# Redesigning a minibinder against a RelE/ParE family toxin

The binder covered a largely helical surface, hydrophobic in the middle and edged with positive charges, on a type II toxin-antitoxin system RelE/ParE family toxin from Rhodospirillales. All structures were modeled, so every effect on binding described here is a prediction, not a measurement.

Target sequence: MLYYLVVYFFWRNKPGKSFVRVFTNKPFDRWAKKTTITDNQLVNAAVEVVRGEWDADLGGALYKKRIAETGKGKSGSYRTLIAMKVNGTVFFLHGFKKNDKGNITGKEKAELKKLAKVYVRLTDVQLNIAKIGKALREIKNG

Starting 75-residue binder: MTDEEKIERLKELIEKYSSKFIESVEDYGVIFEYDSKNSDDEDDKIDLLKNFIIRVILSFPVDLAELIIEFESEQ

In silico complex, binder last:
């Protein structure tokens, strides 16, 4: 008994490289379907955000991150709004193209911060349930 | 632990996990309202509601199992 508890505790606390889990919600996927954004670009952006390489910290675990439009470079980019848990789980919640919208409104920002607080509180069990119902889509990155 | 002490502990755990479940339902509601507001398709809104109900229903037996495990670990 004690041996198995020690092995279980060691497994839960084992140091190692960050494992990034990347999710999208349905509104993001609907928007992204109209773009050139690939899942590989989303994973790369998520890894950068986990490393602290966001374009803006909006508070409340909400971040802004640019994703380049294919063939355009950074100035012709999509803007994405991302929630990030302390453990490196990343959620893409909202996106827009700079030329279609100057910036999100204060109301939209407040809504997204409220949403981000909810997502960062979700446990792994609750995330797996959200995948079953297809409320979230997990992007495989390995 | 006496039978009386076990009953009191179970009451405490029931309150704890009921509050946790209610908070989860409220959180799922925030997600559902946001996703529904940002949907243009009535069929998608129906699917979002179904997904919300599924999340609520599946969360209850998980919370109940966690309650039982916590109580048993203290015996």
């Amino acid at each position: 008994m004690l041996y198995y508890l020690v092995v279980y505790f060691f497994w839960r606390n084992k140091p190692g490289k960050s494992f990034v889990r990347v999710f999208t919600n349905k509104p993001f996927d609907r928007w992204a379907k109209k773009t050139t954004i690939t899942d590989n670009q989303l994973v790369n952006a998520a890894v950068e955000v986990v490393r602290g390489e966001w374009d803006a910290d909006l508070g409340g675990a909400l971040y802004k991150k640019r994703i380049a439009e294919t063939g355009k470079g950074k100035s012709g980019s999509y803007r994405t709004l991302i929630a990030m848990k302390v453990n490196g789980t990343v959620f893409f919640l909202h996106g827009f193209k700079k030329n279609d919208k100057g910036n999100i409104t204060g109301k939209e920002k407040a809504e997204l911060k409220k949403l981000a607080k909810v997502y960062v509180r979700l446990t792994d069990v609750q995330l797996n349930i959200a995948k079953i119902g297809k409320a979230l889509r997990e992007i495989k990155n390995g | 632990m006496t039978d009386e002490e076990k009953i009191e502990r179970l009451k405490e755990l029931i309150e704890k996990y009921s509050s946790k479940f209610i908070e989860s339902v409220e959180d799922y509601g925030v997600i559902f309202e946001y996703d529904s507001k940002n949907s243009d398709d009535e069929d998608d809104k129906i699917d979002l509601l179904k997904n919300f109900i599924i999340r609520v229903i599946l969360s209850f037996p998980v919370d109940l199992a966690e309650l039982i495990i916590e109580f048993e670990s203290e015996q």

The binder's first helix lay across target Pro27, Leu115 and Val118, and its second helix against target Val125 and Ile129. Each mutant was built from, and compared with, the current lead, meaning the best design up to that point.

## 1. D35S, D44A and L48M

Binder Asp35 rested against target Pro27, while Asp44 and Leu48 grazed target Arg30 and Lys26, respectively. Changing all three yielded a binder predicted to grip the target far less firmly than the starting design. No reliable placement emerged. Removing acids near a basic patch may have hurt, but no single change could be blamed.

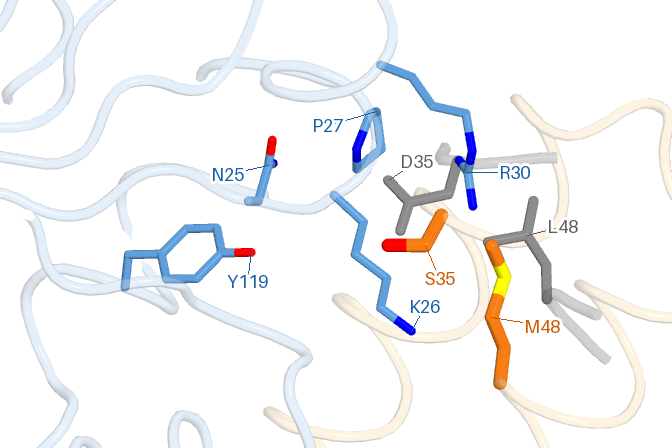
D35S and L48M near target Lys26, Pro27 and Arg30, with old side chains gray, new ones orange and target residues blue. Throughout, dashed lines are the polar contacts of just the one model drawn; the text counts only contacts that most of the models share.

## 2. D27V, Y34L and R55I

Binder Asp27 touched target Val118 and formed a salt bridge with Arg121. Binder Tyr34 lay against target Pro27, Leu112 and Leu115, and binder Arg55 against target Ile129 and Ala130. According to the structural model, these changes sharply decreased binding. The complex was too uncertain to show which loss mattered.

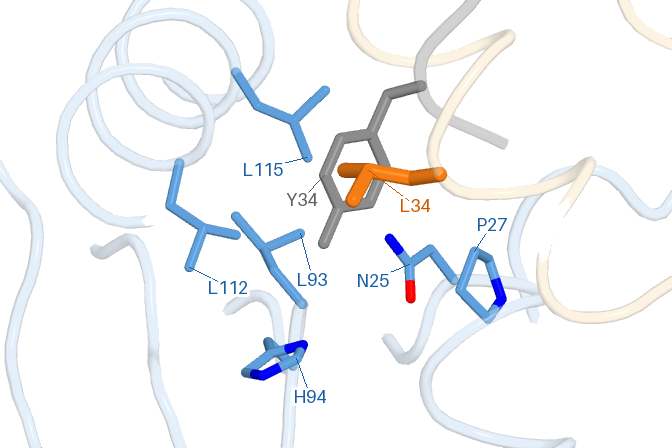
Y34L overlaid on the earlier pose, near target Pro27, Leu112 and Leu115.

## 3. L48N

Binder Leu48, in the second helix, only brushed target Lys26. In simulations of the complex, the L48N mutant was predicted to bind more favorably than the starting design, and it became the current lead. Asn48 hydrogen-bonded to that lysine, which also gained a salt bridge with binder Asp44. An amide can accept a hydrogen bond from lysine, as leucine cannot, which probably explained the gain.

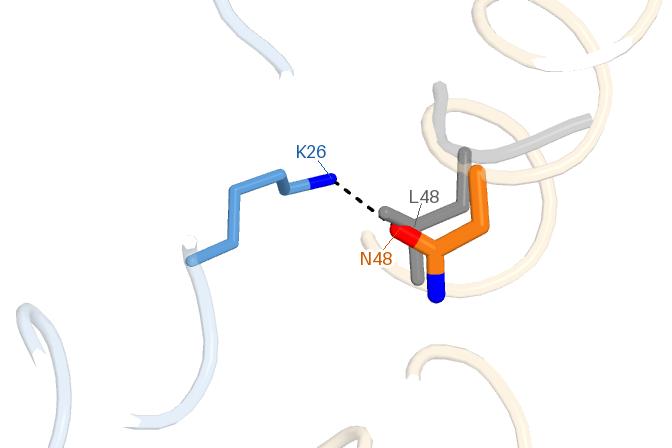
L48N beside target Lys26.

## 4. S24E and R55K

Binder Ser24 hydrogen-bonded to target Gln126, and binder Arg55 now lightly touched target Ile129, Ala130, Ala135 and Leu136. With both changes, binding was expected to fall far below that of the current lead. Yet Glu24 kept the hydrogen bond, Lys55 lay against Ile129 and Ala130, and binder Asn51 gained a hydrogen bond to the target's Gly133 backbone. The contacts did not explain the decline.

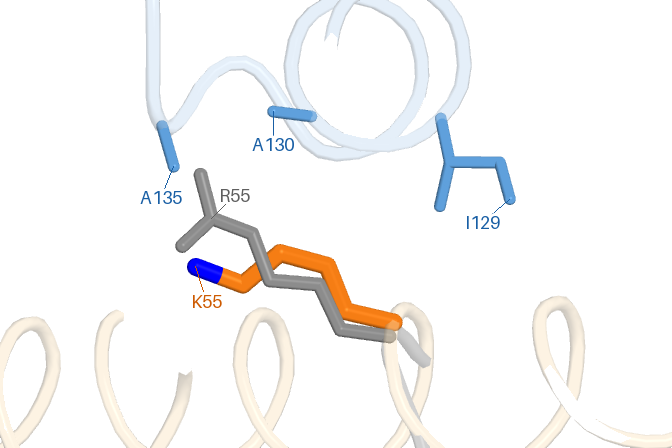
R55K near target Ile129, Ala130 and Ala135, with the old binder overlaid on the new pose.

## 5. D27L

Consider D27L, which replaced the first-helix aspartate that touched target Val118 and paired with Arg121. It greatly worsened predicted binding, leaving no dependable pose. Leucine cannot form a salt bridge, so this design may have relied on that charge pair to hold its position.

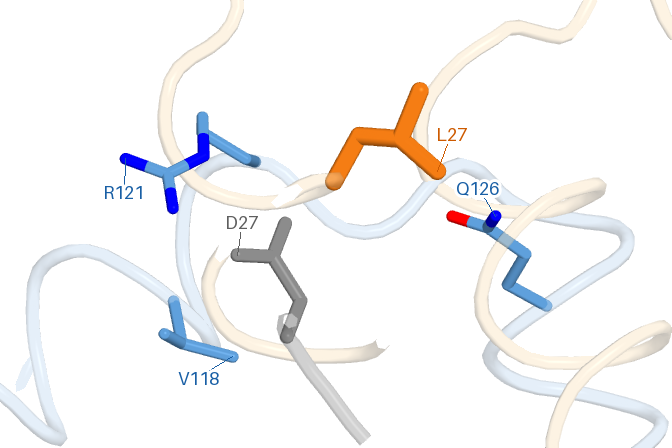
D27L overlaid on the earlier pose, near target Val118, Arg121 and Gln126.

## 6. D44P and N48T

Binder Asp44 formed salt bridges with target Lys26 and Arg30, and binder Asn48 hydrogen-bonded to the same lysine. Modeled binding deteriorated severely versus the current lead. Neither new residue held a steady contact, and binder Asp47 lost its bridge to Lys26, although binder Asp43 gained one to Arg30. The polar network around the lysine had apparently unraveled, and proline may also have distorted the helix.

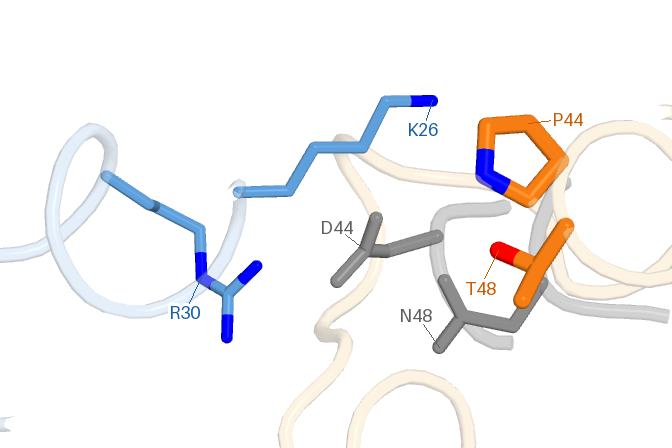
D44P and N48T near target Lys26 and Arg30.

## 7. N51D

Binder Asn51, in the second helix, sat against target Ala135. N51D yielded a binder predicted to grip less firmly than the current lead. Asp51 touched target Gly133 and formed a salt bridge with Lys26, but binder Asp44 and Asp47 lost theirs to that lysine. The added acid seemed to compete for a partner already well served.

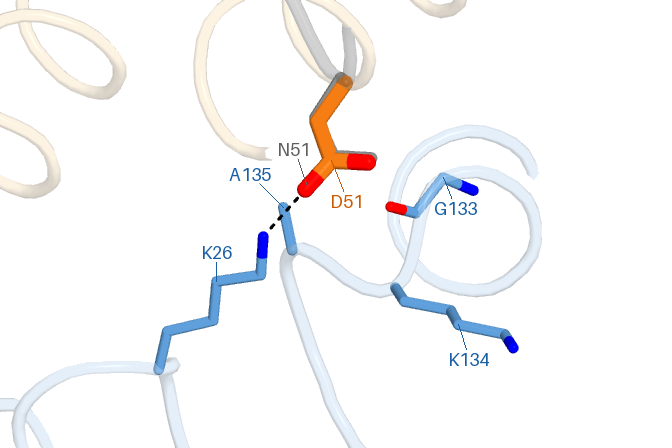
N51D near target Lys26, Gly133 and Ala135, with the old binder overlaid on the new pose.

## 8. Y28P

Binder Tyr28 hydrogen-bonded to target Gln126. According to the structural model, Y28P greatly decreased binding, and the binder could not be placed with confidence. Proline removed the hydrogen-bonding side chain and, lacking a backbone NH, probably disrupted the first helix too.

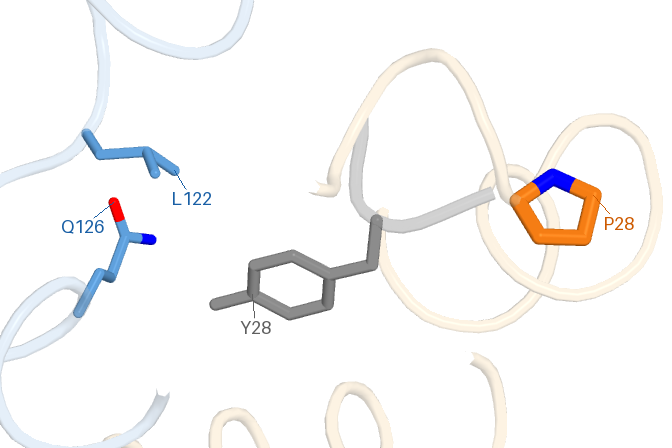
Y28P overlaid on the earlier pose, near target Leu122 and Gln126.

## 9. D27F, Y34F and D40T

Binder Asp27 touched target Val118 and Arg121, while Tyr34 lay among target Pro27, Leu112 and Leu115. Binder Asp40, in the loop between the helices, leaned on target Arg30 and formed a salt bridge with it. In simulations, the mutant was predicted to bind far less favorably than the current lead, with no trustworthy arrangement. Because acidic partners of the arginines were lost too, the tyrosine hydroxyl's importance remained unknown.

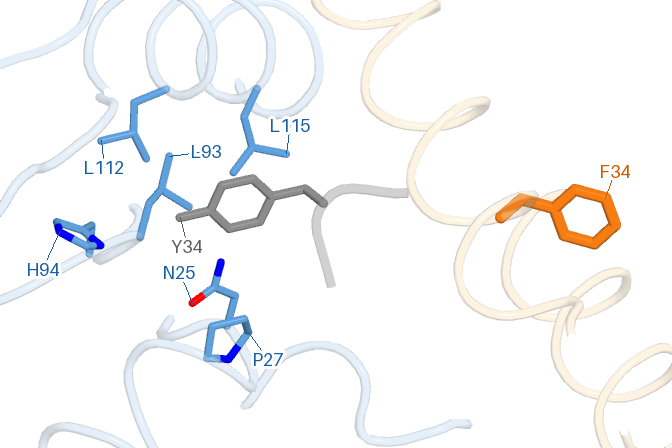
Y34F overlaid on the earlier pose, near target Pro27, His94 and Leu115.

## 10. Y34E, K37L and D40N

Binder Tyr34 covered the hydrophobic patch around target Leu115, while binder Lys37 and Asp40 paired with target Glu111 and Arg30, respectively. Once these changes were made, binding was expected to drop steeply. No clear pose emerged. Placing an acid against leucines while neutralizing salt-bridging residues offered several plausible causes.

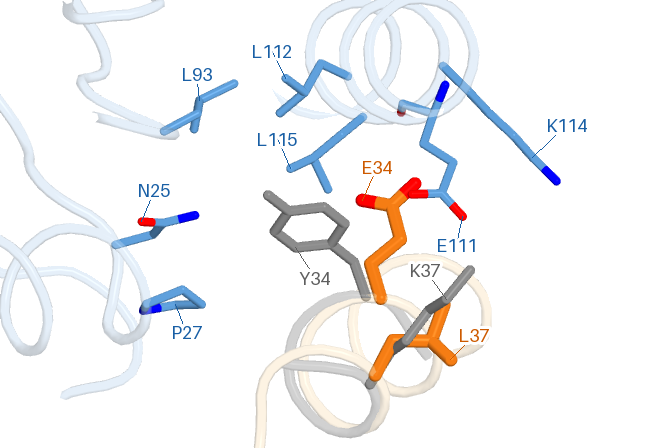
Y34E and K37L overlaid on the earlier pose, near target Pro27, Glu111 and Leu115.

## 11. Y28I

Consider Y28I, a change to the binder tyrosine that hydrogen-bonded to target Gln126. It worsened predicted binding, though less than proline had. Ile28 made no lasting contact, and a new contact between binder Tyr34 and target Glu111 did not compensate. Both substitutions suggested that this position needed tyrosine's reach or polar tip.

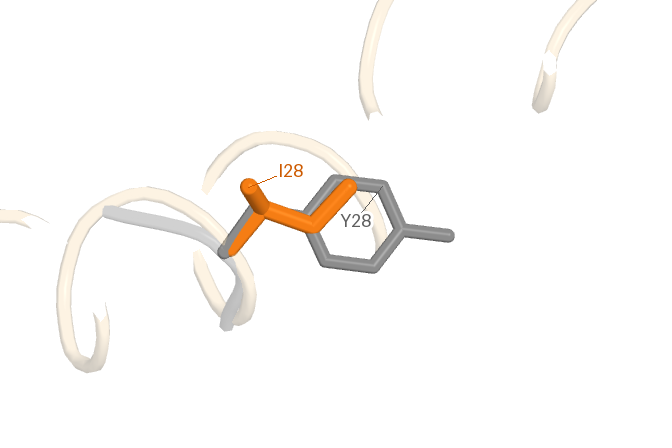
Y28I, with the old binder overlaid on the new pose and no target residue close enough to draw.

## 12. D35I, D40S and N51A

Binder Asp35, Asp40 and Asn51 contacted target Pro27, Arg30 and Ala135, respectively. Computed binding deteriorated heavily versus the current lead, and the binder's position was unresolved. Serine could not replace the loop's salt bridge, though the other changes may also have contributed.

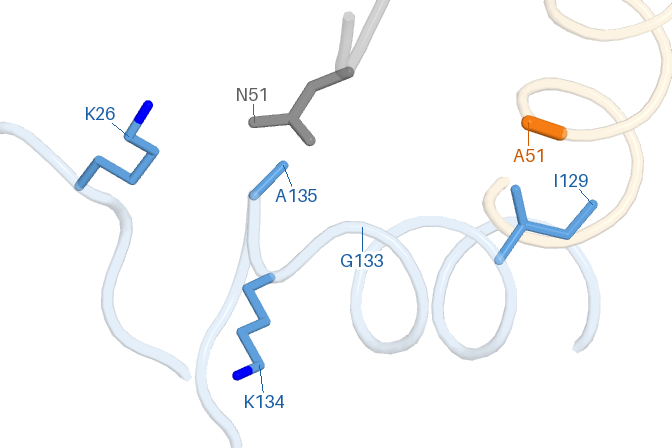
N51A overlaid on the earlier pose, near target Lys26, Gly133 and Ala135.

## 13. Y28I, Y34D and D40E

Binder Tyr28 bonded to target Gln126, Tyr34 covered target Pro27, Leu112 and Leu115, and Asp40 paired with target Arg30. The changes yielded a binder predicted to grip far less firmly, with no credible pose. Y28I alone had cost less, implicating the other changes. Aspartate against a hydrophobic patch was the likelier problem, since D40E preserved the charge.

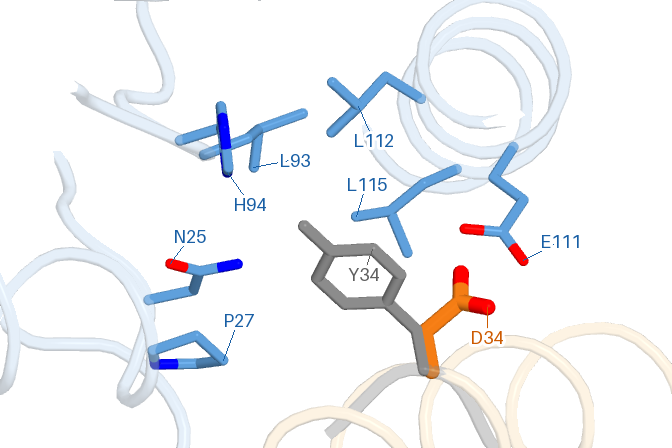
Y34D overlaid on the earlier pose, near target Pro27, Leu112 and Leu115.

## 14. E15K and A65S

Neither binder Glu15, in the first helix, nor Ala65, in the second, steadily touched the target. According to the structural model, the pair of changes increased binding, and this mutant became the current lead. Lys15 and Ser65 also made no steady contact, so the interface offered no explanation.

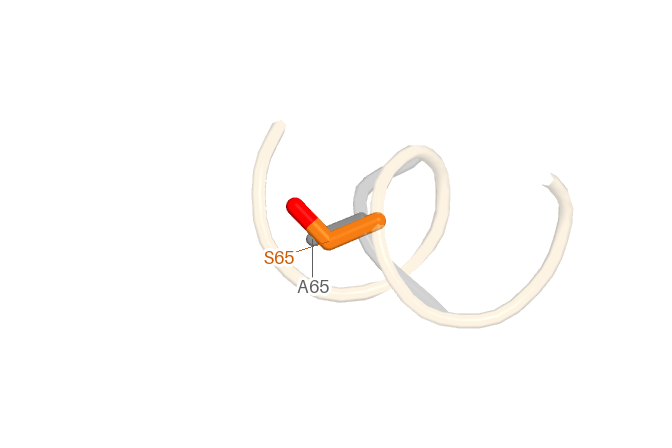
A65S, with no target residue close enough to draw.

## 15. V30L, S39Y and D47Q

Binder Val30 nestled against target Lys114 and Val118, loop residue Ser39 skimmed target Arg30, and Asp47 paired with target Lys26. In simulations, the mutant was predicted to bind far less favorably than the current lead.

Leu30 retained only Val118, Tyr39 lay against target Lys26 and Pro27, and Gln47 just reached target Gly133. Binder Tyr34 and Asn51 gained hydrogen bonds, but binder Ser24 and Asn48 lost theirs, and Asp40 no longer leaned on Arg30. Disturbing the network around Lys26 may have outweighed the gains.

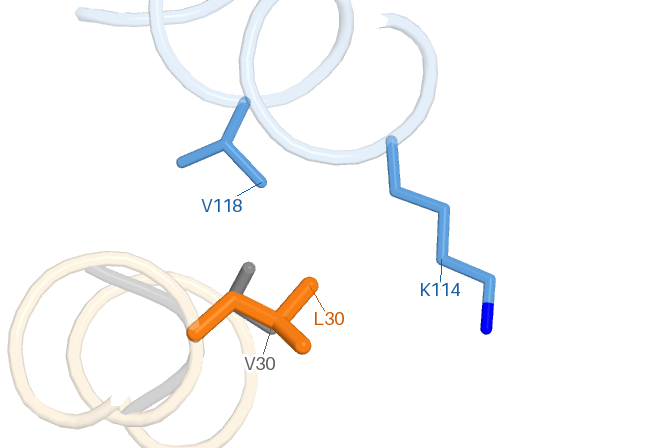
V30L beside target Lys114 and Val118.

## 16. D27L, N38Y and P61I

Binder Asp27 contacted target Val118 and Arg121. Binder Asn38 touched target Pro27 and made a backbone hydrogen bond with Arg30, while binder Pro61 had no steady contact. With these changes, binding was expected to increase, and the mutant became the current lead.

Leu27 lay against target Val118 and Leu122. Tyr38 kept the asparagine's contacts and added a hydrogen bond to target Glu111, while Ile61 stayed off the interface. Binder Tyr28 shifted its hydrogen bond to the backbone of target Gln126 and settled against that residue and Ile129; binder Asn51 left target Ala135.

D27L alone had fared badly in mutant 5, so its effect evidently depended on context. Tyrosine's longer reach, a helix freed of proline or the changes inherited from mutant 14 may have made the salt bridge dispensable.

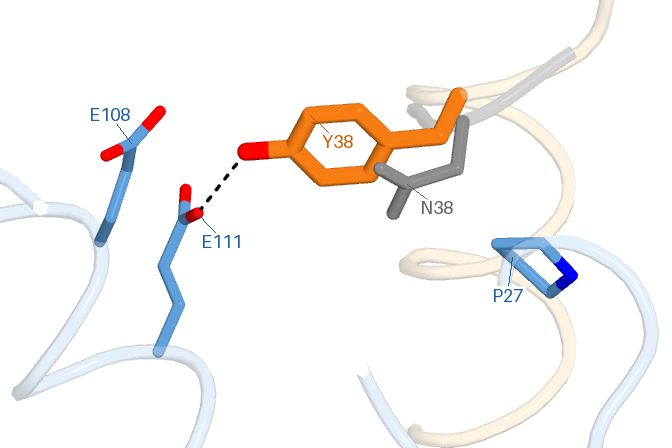
N38Y near target Pro27, Glu108 and Glu111, with the old binder overlaid on the new pose.

## 17. I54V

Consider I54V, which shortened a second-helix binder residue with no steady target contact. It left predicted binding about the same and was not kept. Val54 only grazed target Gly133, suggesting that the position contributed little to the interface.

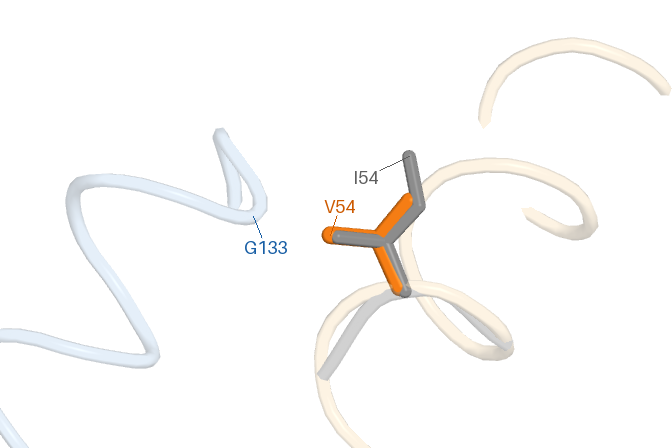
I54V beside target Gly133.

## What the predictions favored

Mutant 16 was the best design overall, carrying E15K, D27L, N38Y, L48N, P61I and A65S. It had a confidently modeled interface and was predicted to bind far better than the starting design.

Final binder sequence: MTDEEKIERLKELIKKYSSKFIESVELYGVIFEYDSKYSDDEDDKIDNLKNFIIRVILSFIVDLSELIIEFESEQ

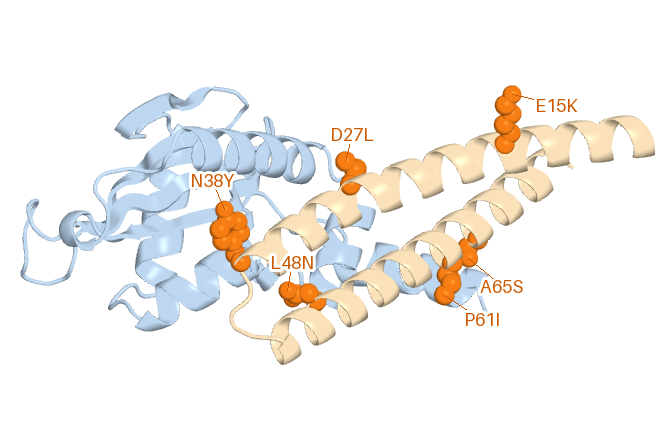
The final complex, with the target pale blue, the binder pale orange and side chains that differ from the start as orange spheres.

The predictions favored nonpolar side chains over the target's hydrophobic middle: binder Leu27, Val30 and Ile31 around target Val118, Tyr34 against target Pro27, Leu112 and Leu115, and Leu58 and the long chain of Arg55 against target Ile129. At the edges they favored matched polar groups, with binder Ser24 and Tyr28 bonding to target Gln126, and binder Lys37 and Tyr38 to target Glu111. The target's Lys26 and Arg30 were best served by acids at binder positions 40, 44 and 47 and an amide at 48, the only gain traced to a single change.

The predictions argued against proline or isoleucine at binder position 28, an extra acid at 51, and leucine at 27 without supporting changes. Replacing Tyr34 or removing the acids facing Lys26 and Arg30 also appeared best avoided, although those changes were tested only in combination.